Designing a nanobody against the urokinase receptor

A surface that mixes oily side chains, charged groups and exposed backbone poses a chemical problem: a binder must cover the oily parts without stranding polar groups away from water or a partner. The surface here belongs to a UPAR/Ly6 domain of the urokinase plasminogen activator surface receptor from Aotus trivirgatus, and the binder is a nanobody. Every structure and binding outcome below is computed, not measured.

Target sequence: HRCYSCQGNSTHGCSSENTVLTDCRGPMNQCLEATGIYEPLSESYMVRGCATSSMCQHDHVSDAFSMSHIDVACCTENDCNNPAEDIQ

Starting nanobody: EVQLVESGGGLVQAGGSLRLSCAASGFTFSNSRMDWYRQAPGKQRVVVASISNGGGALYSNSVKGRFTISRDNAKNTVYLQMNSLKPEDTAVYYCAALEFDFGPFGANHYWGQGTQVTVSS

The predicted pose of the binder on its target:
Amino acid sequence: HRCYSCQGNSTHGCSSENTVLTDCRGPMNQCLEATGIYEPLSESYMVRGCATSSMCQHDHVSDAFSMSHIDVACCTENDCNNPAEDIQ
Amino acid sequence: EVQLVESGGGLVQAGGSLRLSCAASGFTFSNSRMDWYRQAPGKQRVVVASISNGGGALYSNSVKGRFTISRDNAKNTVYLQMNSLKPEDTAVYYCAALEFDFGPFGANHYWGQGTQVTVSS
């Protein structure tokens, strides 16, 4: 299973040029894309990566990355969290 | 064993500069978000700067334009260049890492022991 991977804002850490394909380890069978606010600094933030189903929940992403106002989307096909396309 | 070791703190007069370093070992540095926190006497620990594994930097409003976070993945080291220091910047500064290898158990947080920065008026 393979997913796009990055974290940061869209201009540096999660730009299309800085988002790379990553082979997922073990039971990670989903691709994640989360957008929101990095709370300690009140800045826009994005995460893409491999995930388990438990990581695909708002509370888990919010806690893991210190984010709020999050929109979390997961999908099950390889490469489905593509930065050029919206996750359904 | 995970280690984060801060250095470069000290006493400096207002308007001066310091450069903090944090040497990391025991985890995958290149896949980690690195933060600098500070804790002033009697206050809560707060983030002042953050740098993603891809190099994107974020800053608190209180330090924007004065502090610069950077990283050297070949040396497993994150830096905080602090310019135009003010007495309110006096705090213990902590290096922190969020290792997120997108593993089945989520992310790991690691903390350094801190380095004291004192800015005299």
């Amino acid at each position: 299973h393979r997913c796009y991977s990055c974290q940061g804002n869209s201009t540096h850490g999660c730009s299309s040029e800085n988002t790379v394909l990553t082979d997922c380890r073990g039971p990670m069978n989903q691709c994640l894309e989360a957008t929101g606010i990095y709370e300690p600094l009140s800045e826009s933030y994005m995460v893409r990566g491999c995930a388990t189903s438990s990581m695909c929940q708002h509370d888990h992403v919010s806690d893991a990355f210190s984010m709020s106002h999050i929109d979390v989307a997961c999908c099950t096909e390889n490469d489905c969290n593509n930065p050029a396309e919206d996750i359904q | 064993e995970v280690q984060l070791v801060e250095s470069g703190g000290g006493l400096v007069q207002a308007g001066g500069s310091l450069r903090l370093s944090c040497a990391a070992s025991g985890f995958t540095f290149s896949n980690s978000r690195m933060d600098w926190y500070r804790q002033a006497p009697g206050k809560q620990r707060v983030v002042v700067a953050s740098i993603s594994n891809g190099g994107g930097a974020l800053y608190s409003n209180s330090v924007k334009g004065r502090f610069t976070i950077s990283r050297d993945n070949a040396k497993n080291t994150v830096y905080l260049q602090m310019n135009s220091l003010k007495p309110e910047d006096t705090a213990v500064y902590y290096c922190a890492a969020l290792e997120f290898d997108f593993g089945p158990f989520g992310a790991n947080h690691y903390w350094g022991q801190g380095t004291q920065v004192t800015v005299s008026s």

Residues are numbered sequentially along each chain, not by an antibody scheme. All substitutions are in the binder, whose recognition loops are CDR1, CDR2 and CDR3. Each trial modifies the current lead, initially the starting nanobody, and is compared with it.

True or false: D101L with G103E, both in CDR3, weakens predicted binding. False; it is roughly equal, and neither substitution is kept. Binder D101 forms a salt bridge with target R25, whereas leucine only grazes target M55. Position 103 goes from brushing target R25 and M28 to resting on T52 and hydrogen bonding to T52 and S54. The whole pose shifts, so new contacts may offset the lost charge pair.

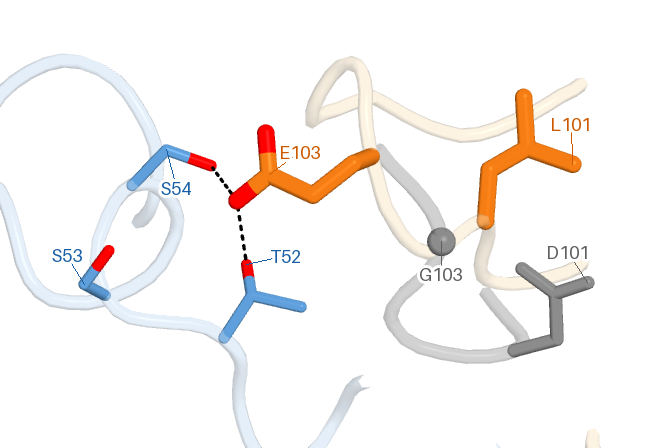
D101L and G103E near target T52, S53 and S54, with the old binder laid onto the new pose, old side chains grey, new ones orange and target residues blue. Dashes in these pictures mark polar contacts in a single prediction; some don't hold up in repeat predictions, and the text doesn't count them.

What would you expect from L98K with F102Y in CDR3? Expect weaker predicted binding, so the pair is dropped. In the current lead, L98 lies against target F65 and F102 against target C50. The variant has no reliable pose. Placing a charged lysine beside an aromatic patch could be costly, but the two effects cannot be separated.

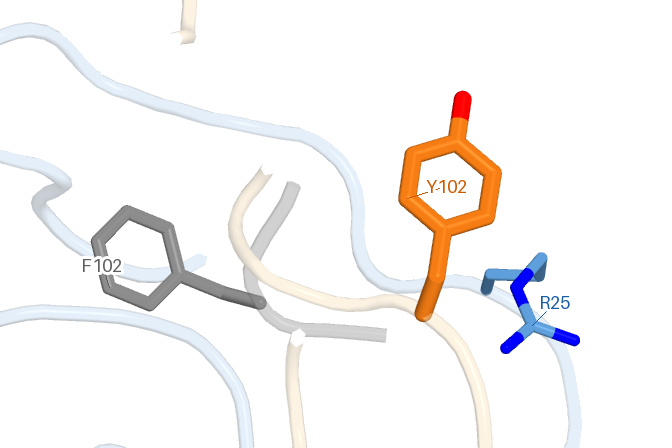
F102Y near target R25, with the old binder laid onto the new pose.

How would binding shift if CDR3 took on F100Y and P104I? It is predicted to strengthen, and this variant becomes the current lead. Tyrosine keeps the contact with target F65 while adding a hydroxyl. Position 104 moves from target P27 to R25, and binder F102 gains target S5 and C6. Replacing proline may let the loop settle differently, though either substitution could be responsible.

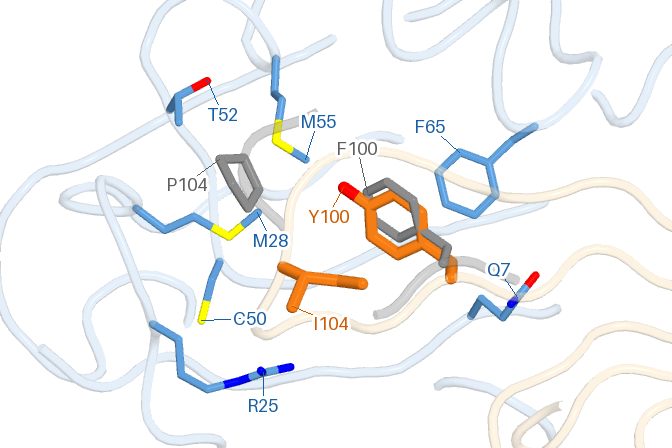
F100Y and P104I with target Q7, R25, M28 and F65.

Does L98W with G103E favour binding or disfavour it? The pair strongly disfavours predicted binding and is discarded. Beforehand, binder L98 meets target F65, while G103 skims target D23, R25 and M28. Afterwards, no dependable pose emerges. The added bulk may be hard for CDR3 to accommodate, but there are no contacts to confirm this.

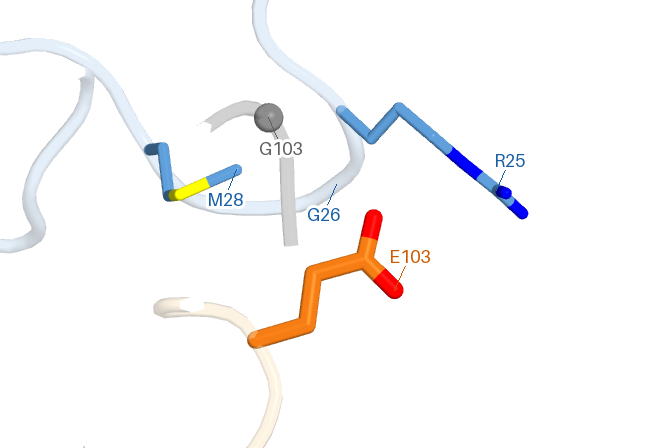
G103E near target R25, G26 and M28, with the old binder laid onto the new pose.

Assume N31T in CDR1 and H109P in CDR3 are introduced. Is binding predicted to drop? Yes, sharply, and the current lead stands. Binder N31 has no consistent contact and H109 only brushes target A64, yet the variant cannot be placed with confidence. Those contacts do not explain the loss. Proline restricts the backbone and removes an amide hydrogen, so it might distort CDR3, although N31T may also contribute.

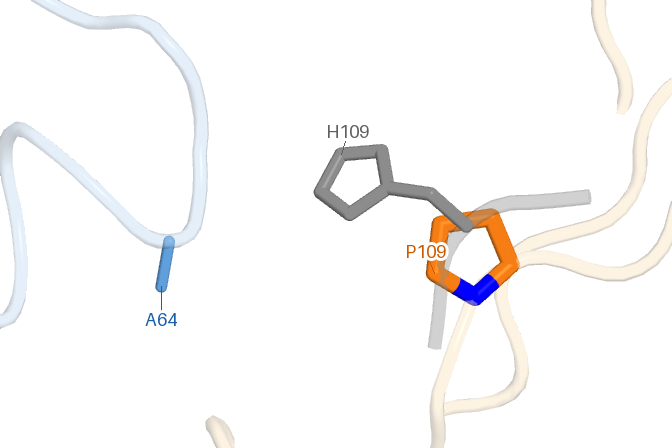
H109P beside target A64.

With F102Y alone, is binding tightened or loosened? Loosened, according to the prediction, so it is not adopted. Phenylalanine lies against target strand residues S5, C6 and R48, while tyrosine meets S5, T22 and G49. Binder Y100 also gains a hydrogen bond to the backbone of target C50. The ring changes neighbours, but this does not clearly account for the decline.

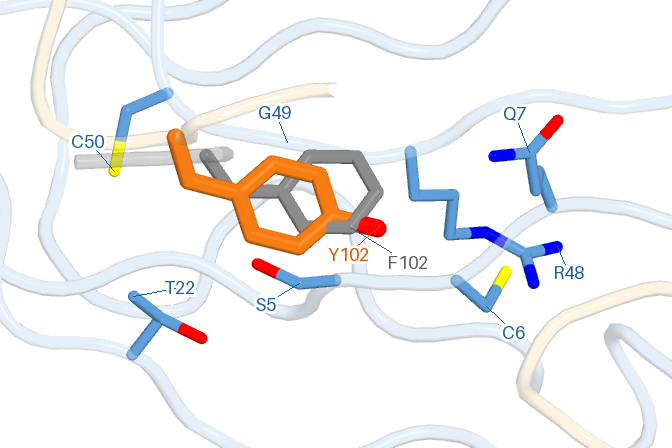
F102Y among target S5, C6, T22, R48 and G49.

True or false: N53S in CDR2 with Y100N in CDR3 is predicted to bind less tightly than the current lead. True, and both are dropped. Position 53 only grazes target Q7 either way. Position 100 trades aromatic packing on target F65 for a hydrogen bond to Q7. Binder R33 also loses its bond to the F65 backbone, and D101 its salt bridge to target R25. The missing ring is a plausible cause, though it is not tested alone.

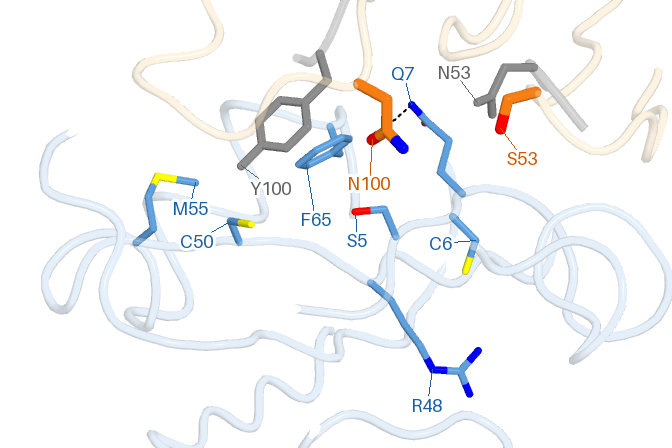
Y100N and N53S with target C6, Q7, R48 and F65.

What would you expect if F105V were applied to CDR3? Expect weaker modelled binding, so phenylalanine stays. It makes only glancing contact with target M28, and valine makes none that persists. Meanwhile, binder F102 leaves target S5, C6 and R48 for M28, C50 and M55. This suggests that residue 105 helps position the rest of the loop.

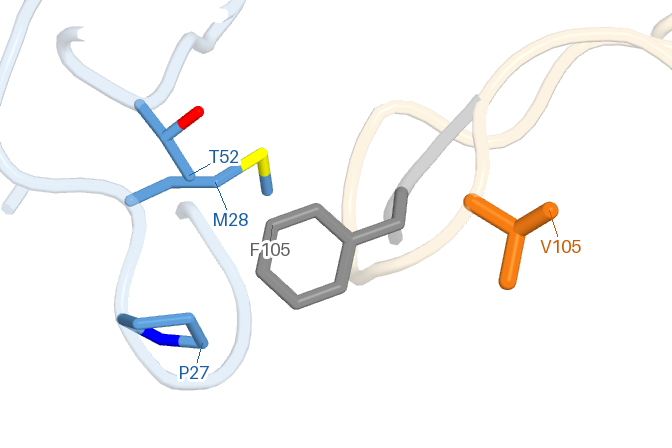
F105V near target P27, M28 and T52.

How would binding shift with F102Y and G106H together in CDR3? It is predicted to strengthen slightly, and both enter the current lead. The ring at 102 keeps target S5 and C6 and gives up R48, while its backbone hydrogen bonds to that of target C50. Neither glycine nor histidine at 106 holds a steady contact. Since F102Y alone does worse on the same background, G106H appears to help indirectly, perhaps by limiting loop flexibility.

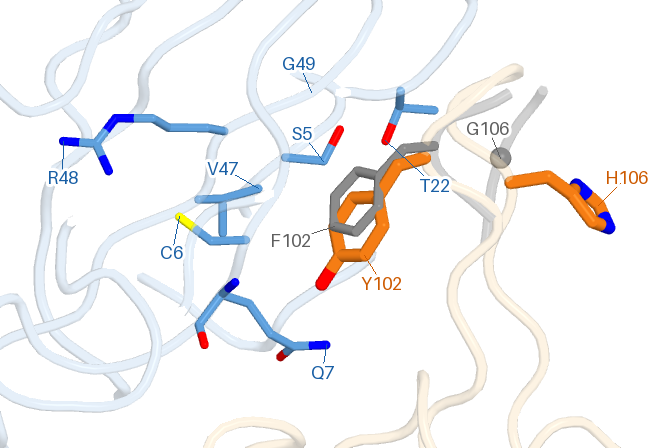
F102Y and G106H with target S5, C6, T22 and R48.

Does Y100E favour binding or disfavour it? It heavily disfavours computed binding, and tyrosine is retained. Binder Y100 rests on target F65, whereas the glutamate variant yields no trustworthy pose. Glutamate lacks a broad ring and carries a charge that is costly to bury. Together with the asparagine result, this suggests a preference for an aromatic residue here.

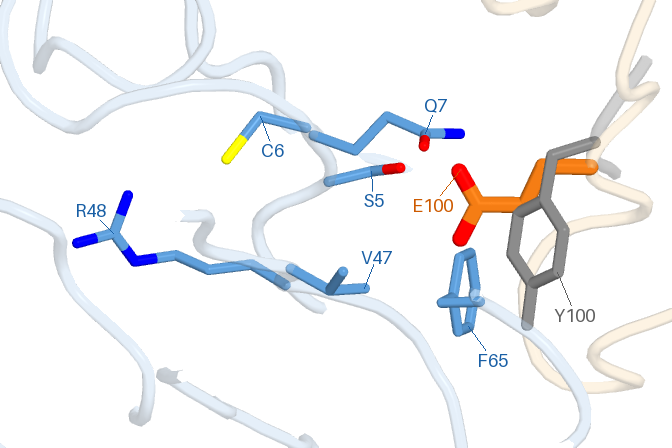
Y100E among target C6, Q7, V47, R48 and F65.

Assume L58A is introduced in CDR2. Is binding predicted to drop? No, it is predicted to rise, and L58A joins the current lead. Leucine contacts target E43 and Y45, while alanine sits against L41 and E43. Binder K64 loses its salt bridge to E43, but the backbones of binder N31 and L98 gain hydrogen bonds to target Q7, and Y100 gains target C6. Trimming one side chain may let the nanobody seat better elsewhere.

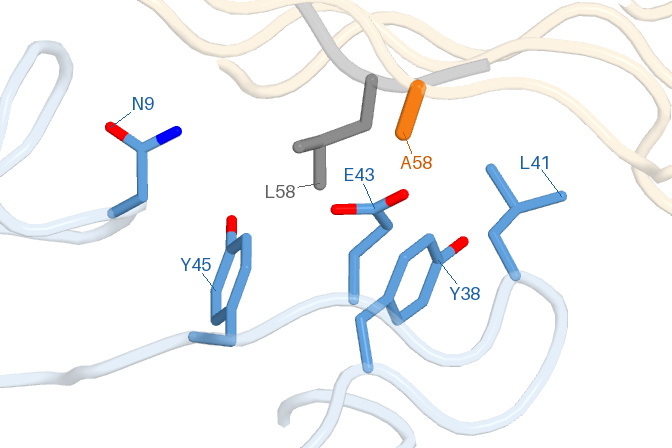
L58A beside target Y38, L41, E43 and Y45.

With A58I, is binding tightened or loosened? Greatly loosened in the prediction, so alanine remains. Isoleucine touches more of the target, adding Y38 and Y45 to L41 and E43. However, target Q7 loses its bonds to the backbones of binder N31 and L98 and pairs with R33 and S52 instead. Like leucine, isoleucine may prop the binder away from a better fit, despite the extra local packing.

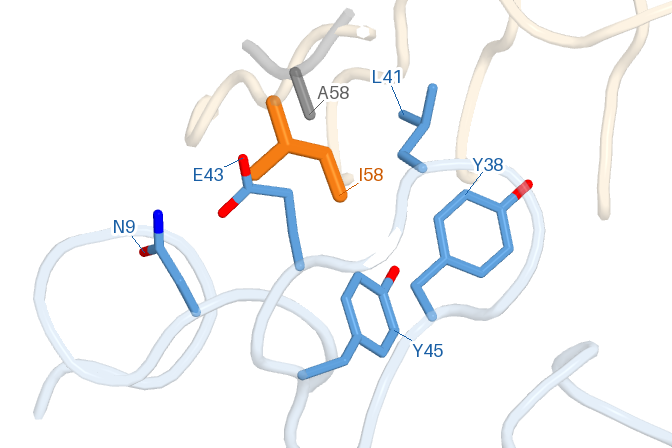
A58I beside target Y38, L41, E43 and Y45.

True or false: Y100T with D101E lowers predicted affinity. True, by a wide margin, and neither is kept. In the current lead, Y100 nestles among target C6, Q7, V47, R48 and F65 and hydrogen bonds to the R48 backbone. Threonine retains only F65. Glutamate at 101 preserves the charge but loses the salt bridge to target R25, merely brushing T22. Either loss could matter, and their shares are unknown.

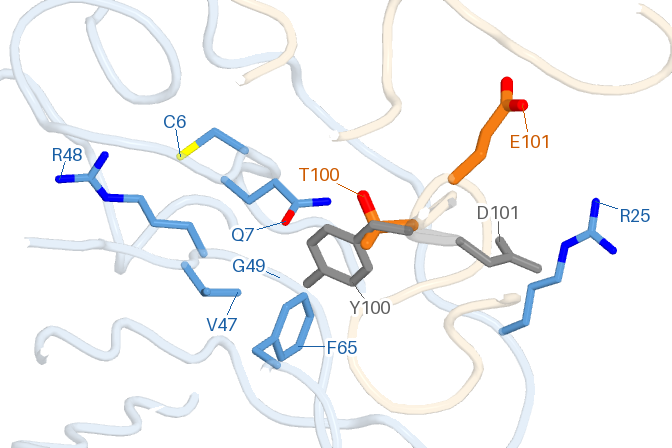
Y100T and D101E with target C6, Q7, R25, R48 and F65.

What would you expect from F105W? Expect weaker predicted binding, leaving the current lead unchanged. By now, binder F105 occupies a hydrophobic patch formed by target L32, M55, V61 and F65. Tryptophan keeps these, adds target M28, V47 and H60, and hydrogen bonds to H60. Yet binder D101 loses its salt bridge to target R25, so fitting the larger ring may disturb the rest of CDR3.

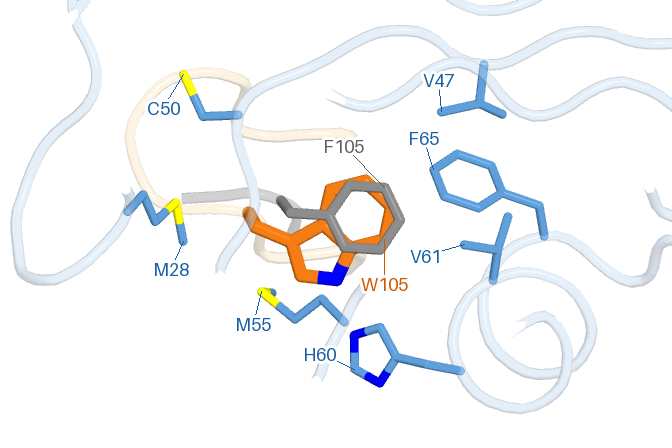
F105W among target M28, M55, H60, V61 and F65.

How would binding shift if CDR2 took on S52Y? It is predicted to weaken, so serine stays. Serine skims target loop residues G8, H12 and G13, while tyrosine presses against G8, N9 and Y45. Target Y38 exchanges its hydrogen bond to binder D35 for bonds to R33 and S50. Binder R33 also lets go of the target F65 backbone, and Y100 of target R48. The bulk seems to rearrange a polar network for too little return.

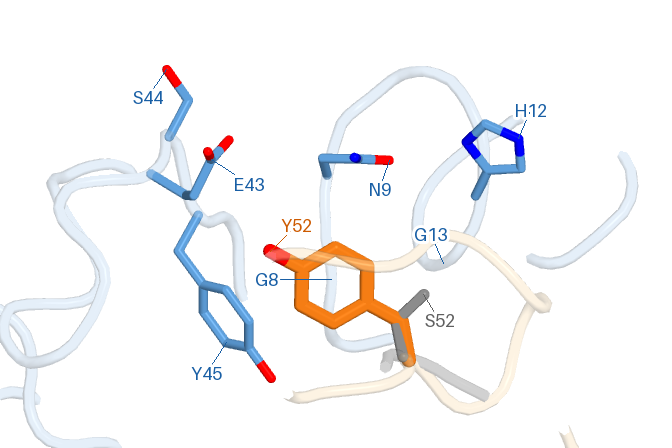
S52Y near target G8, N9, H12, G13 and Y45.

Does Y102F with G103E favour binding or disfavour it? The pair disfavours predicted binding and is set aside. Either ring at 102 contacts target S5, C6, V20 and T22. Glutamate at 103 keeps glycine's backbone hydrogen bond with target R25, packs against T22 and R25, and forms a salt bridge with R25. However, binder D101 and I104 both lose their hold on that arginine, so the new acid may simply displace its existing partners.

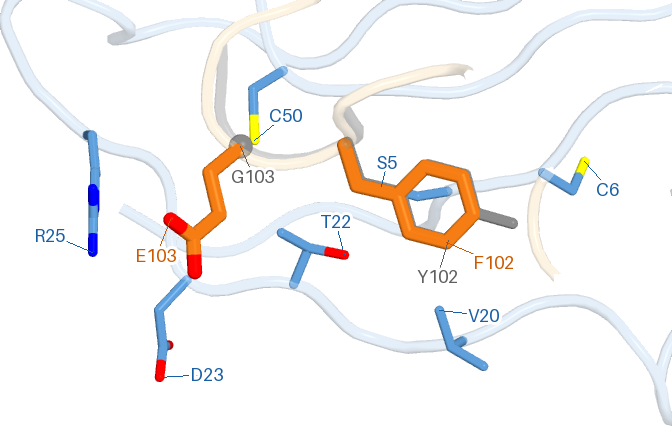
Y102F and G103E with target S5, C6, V20, T22 and R25.

Assume A58G is introduced. Is binding predicted to drop? No, it is predicted to stay about level, and the current lead keeps alanine. Without the methyl group, packing against target L41 and E43 fades to a light touch, and some contacts are exchanged elsewhere. Given the leucine and isoleucine results, smallness seems to matter more here than direct packing.

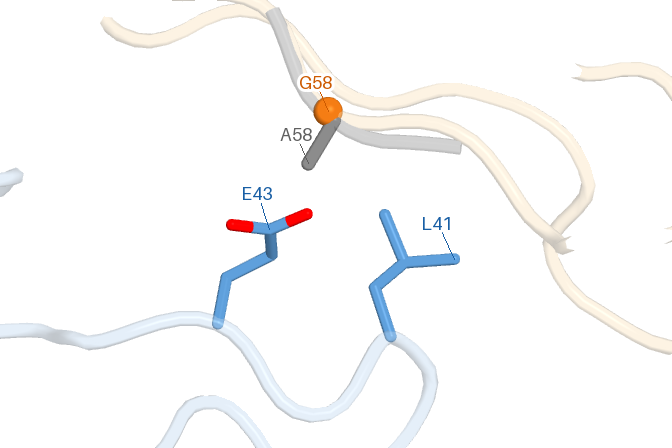
A58G beside target L41 and E43.

With Y102F alone, is binding tightened or loosened? Seemingly neither in the prediction, so tyrosine stays. Both rings lie against target S5, C6, V20 and T22, and the phenylalanine backbone adds a hydrogen bond to target R25. The hydroxyl looks dispensable in this setting, which points to G103E as the cause of the decline when the two are combined.

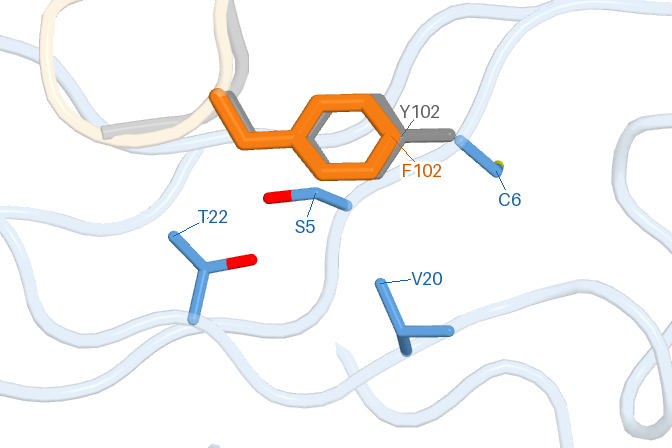
Y102F among target S5, C6, V20 and T22.

The best design overall carries L58A, F100Y, F102Y, P104I and G106H. It is predicted to bind far better than the starting nanobody, with moderate confidence in its modelled interface.

Final sequence: EVQLVESGGGLVQAGGSLRLSCAASGFTFSNSRMDWYRQAPGKQRVVVASISNGGGAAYSNSVKGRFTISRDNAKNTVYLQMNSLKPEDTAVYYCAALEYDYGIFHANHYWGQGTQVTVSS

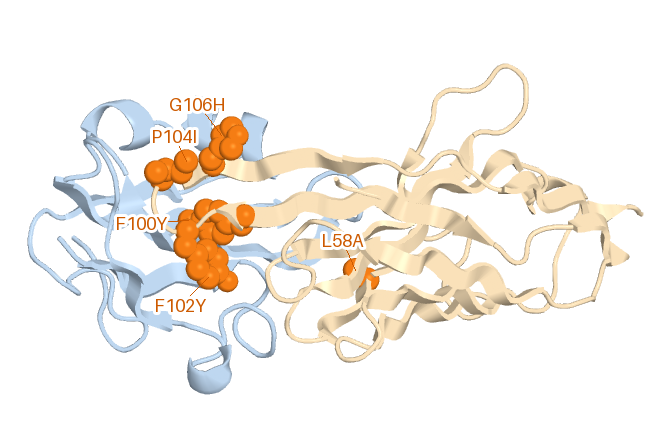
The whole final complex, with the target pale blue, the binder pale orange and the side chains that differ from the start shown as orange spheres.

The predictions favour a binder whose CDR3 carries most of the interface. Position 100 suits an aromatic ring, here tyrosine, between target F65 and the strand residues C6, Q7, V47 and R48. Position 102 covers target S5, C6, V20 and T22, and takes either tyrosine or phenylalanine once histidine is at 106. At 105, which ends up on the hydrophobic patch around target M55 and V61, phenylalanine fares better than valine or tryptophan. Target R25 is held by a salt bridge from aspartate at 101, the backbone of glycine at 103 and packing from isoleucine at 104.

Outside CDR3, the predictions favour alanine or glycine at 58 and serine over tyrosine at 52. The best design also has binder R33 and D35 engaging target Y38, framework V47 against target P40 and L41, and the backbones of N31 and L98 bonded to target Q7.

The predictions argue against bulk at 52 or 58, small polar or acidic residues at 100, and an acid at 103 alongside D101. Lysine or tryptophan at 98 and proline at 109 are also suspect, though each is tried only in a pair. On this surface, extra contact at one position often comes with lost contacts elsewhere and weaker predicted binding.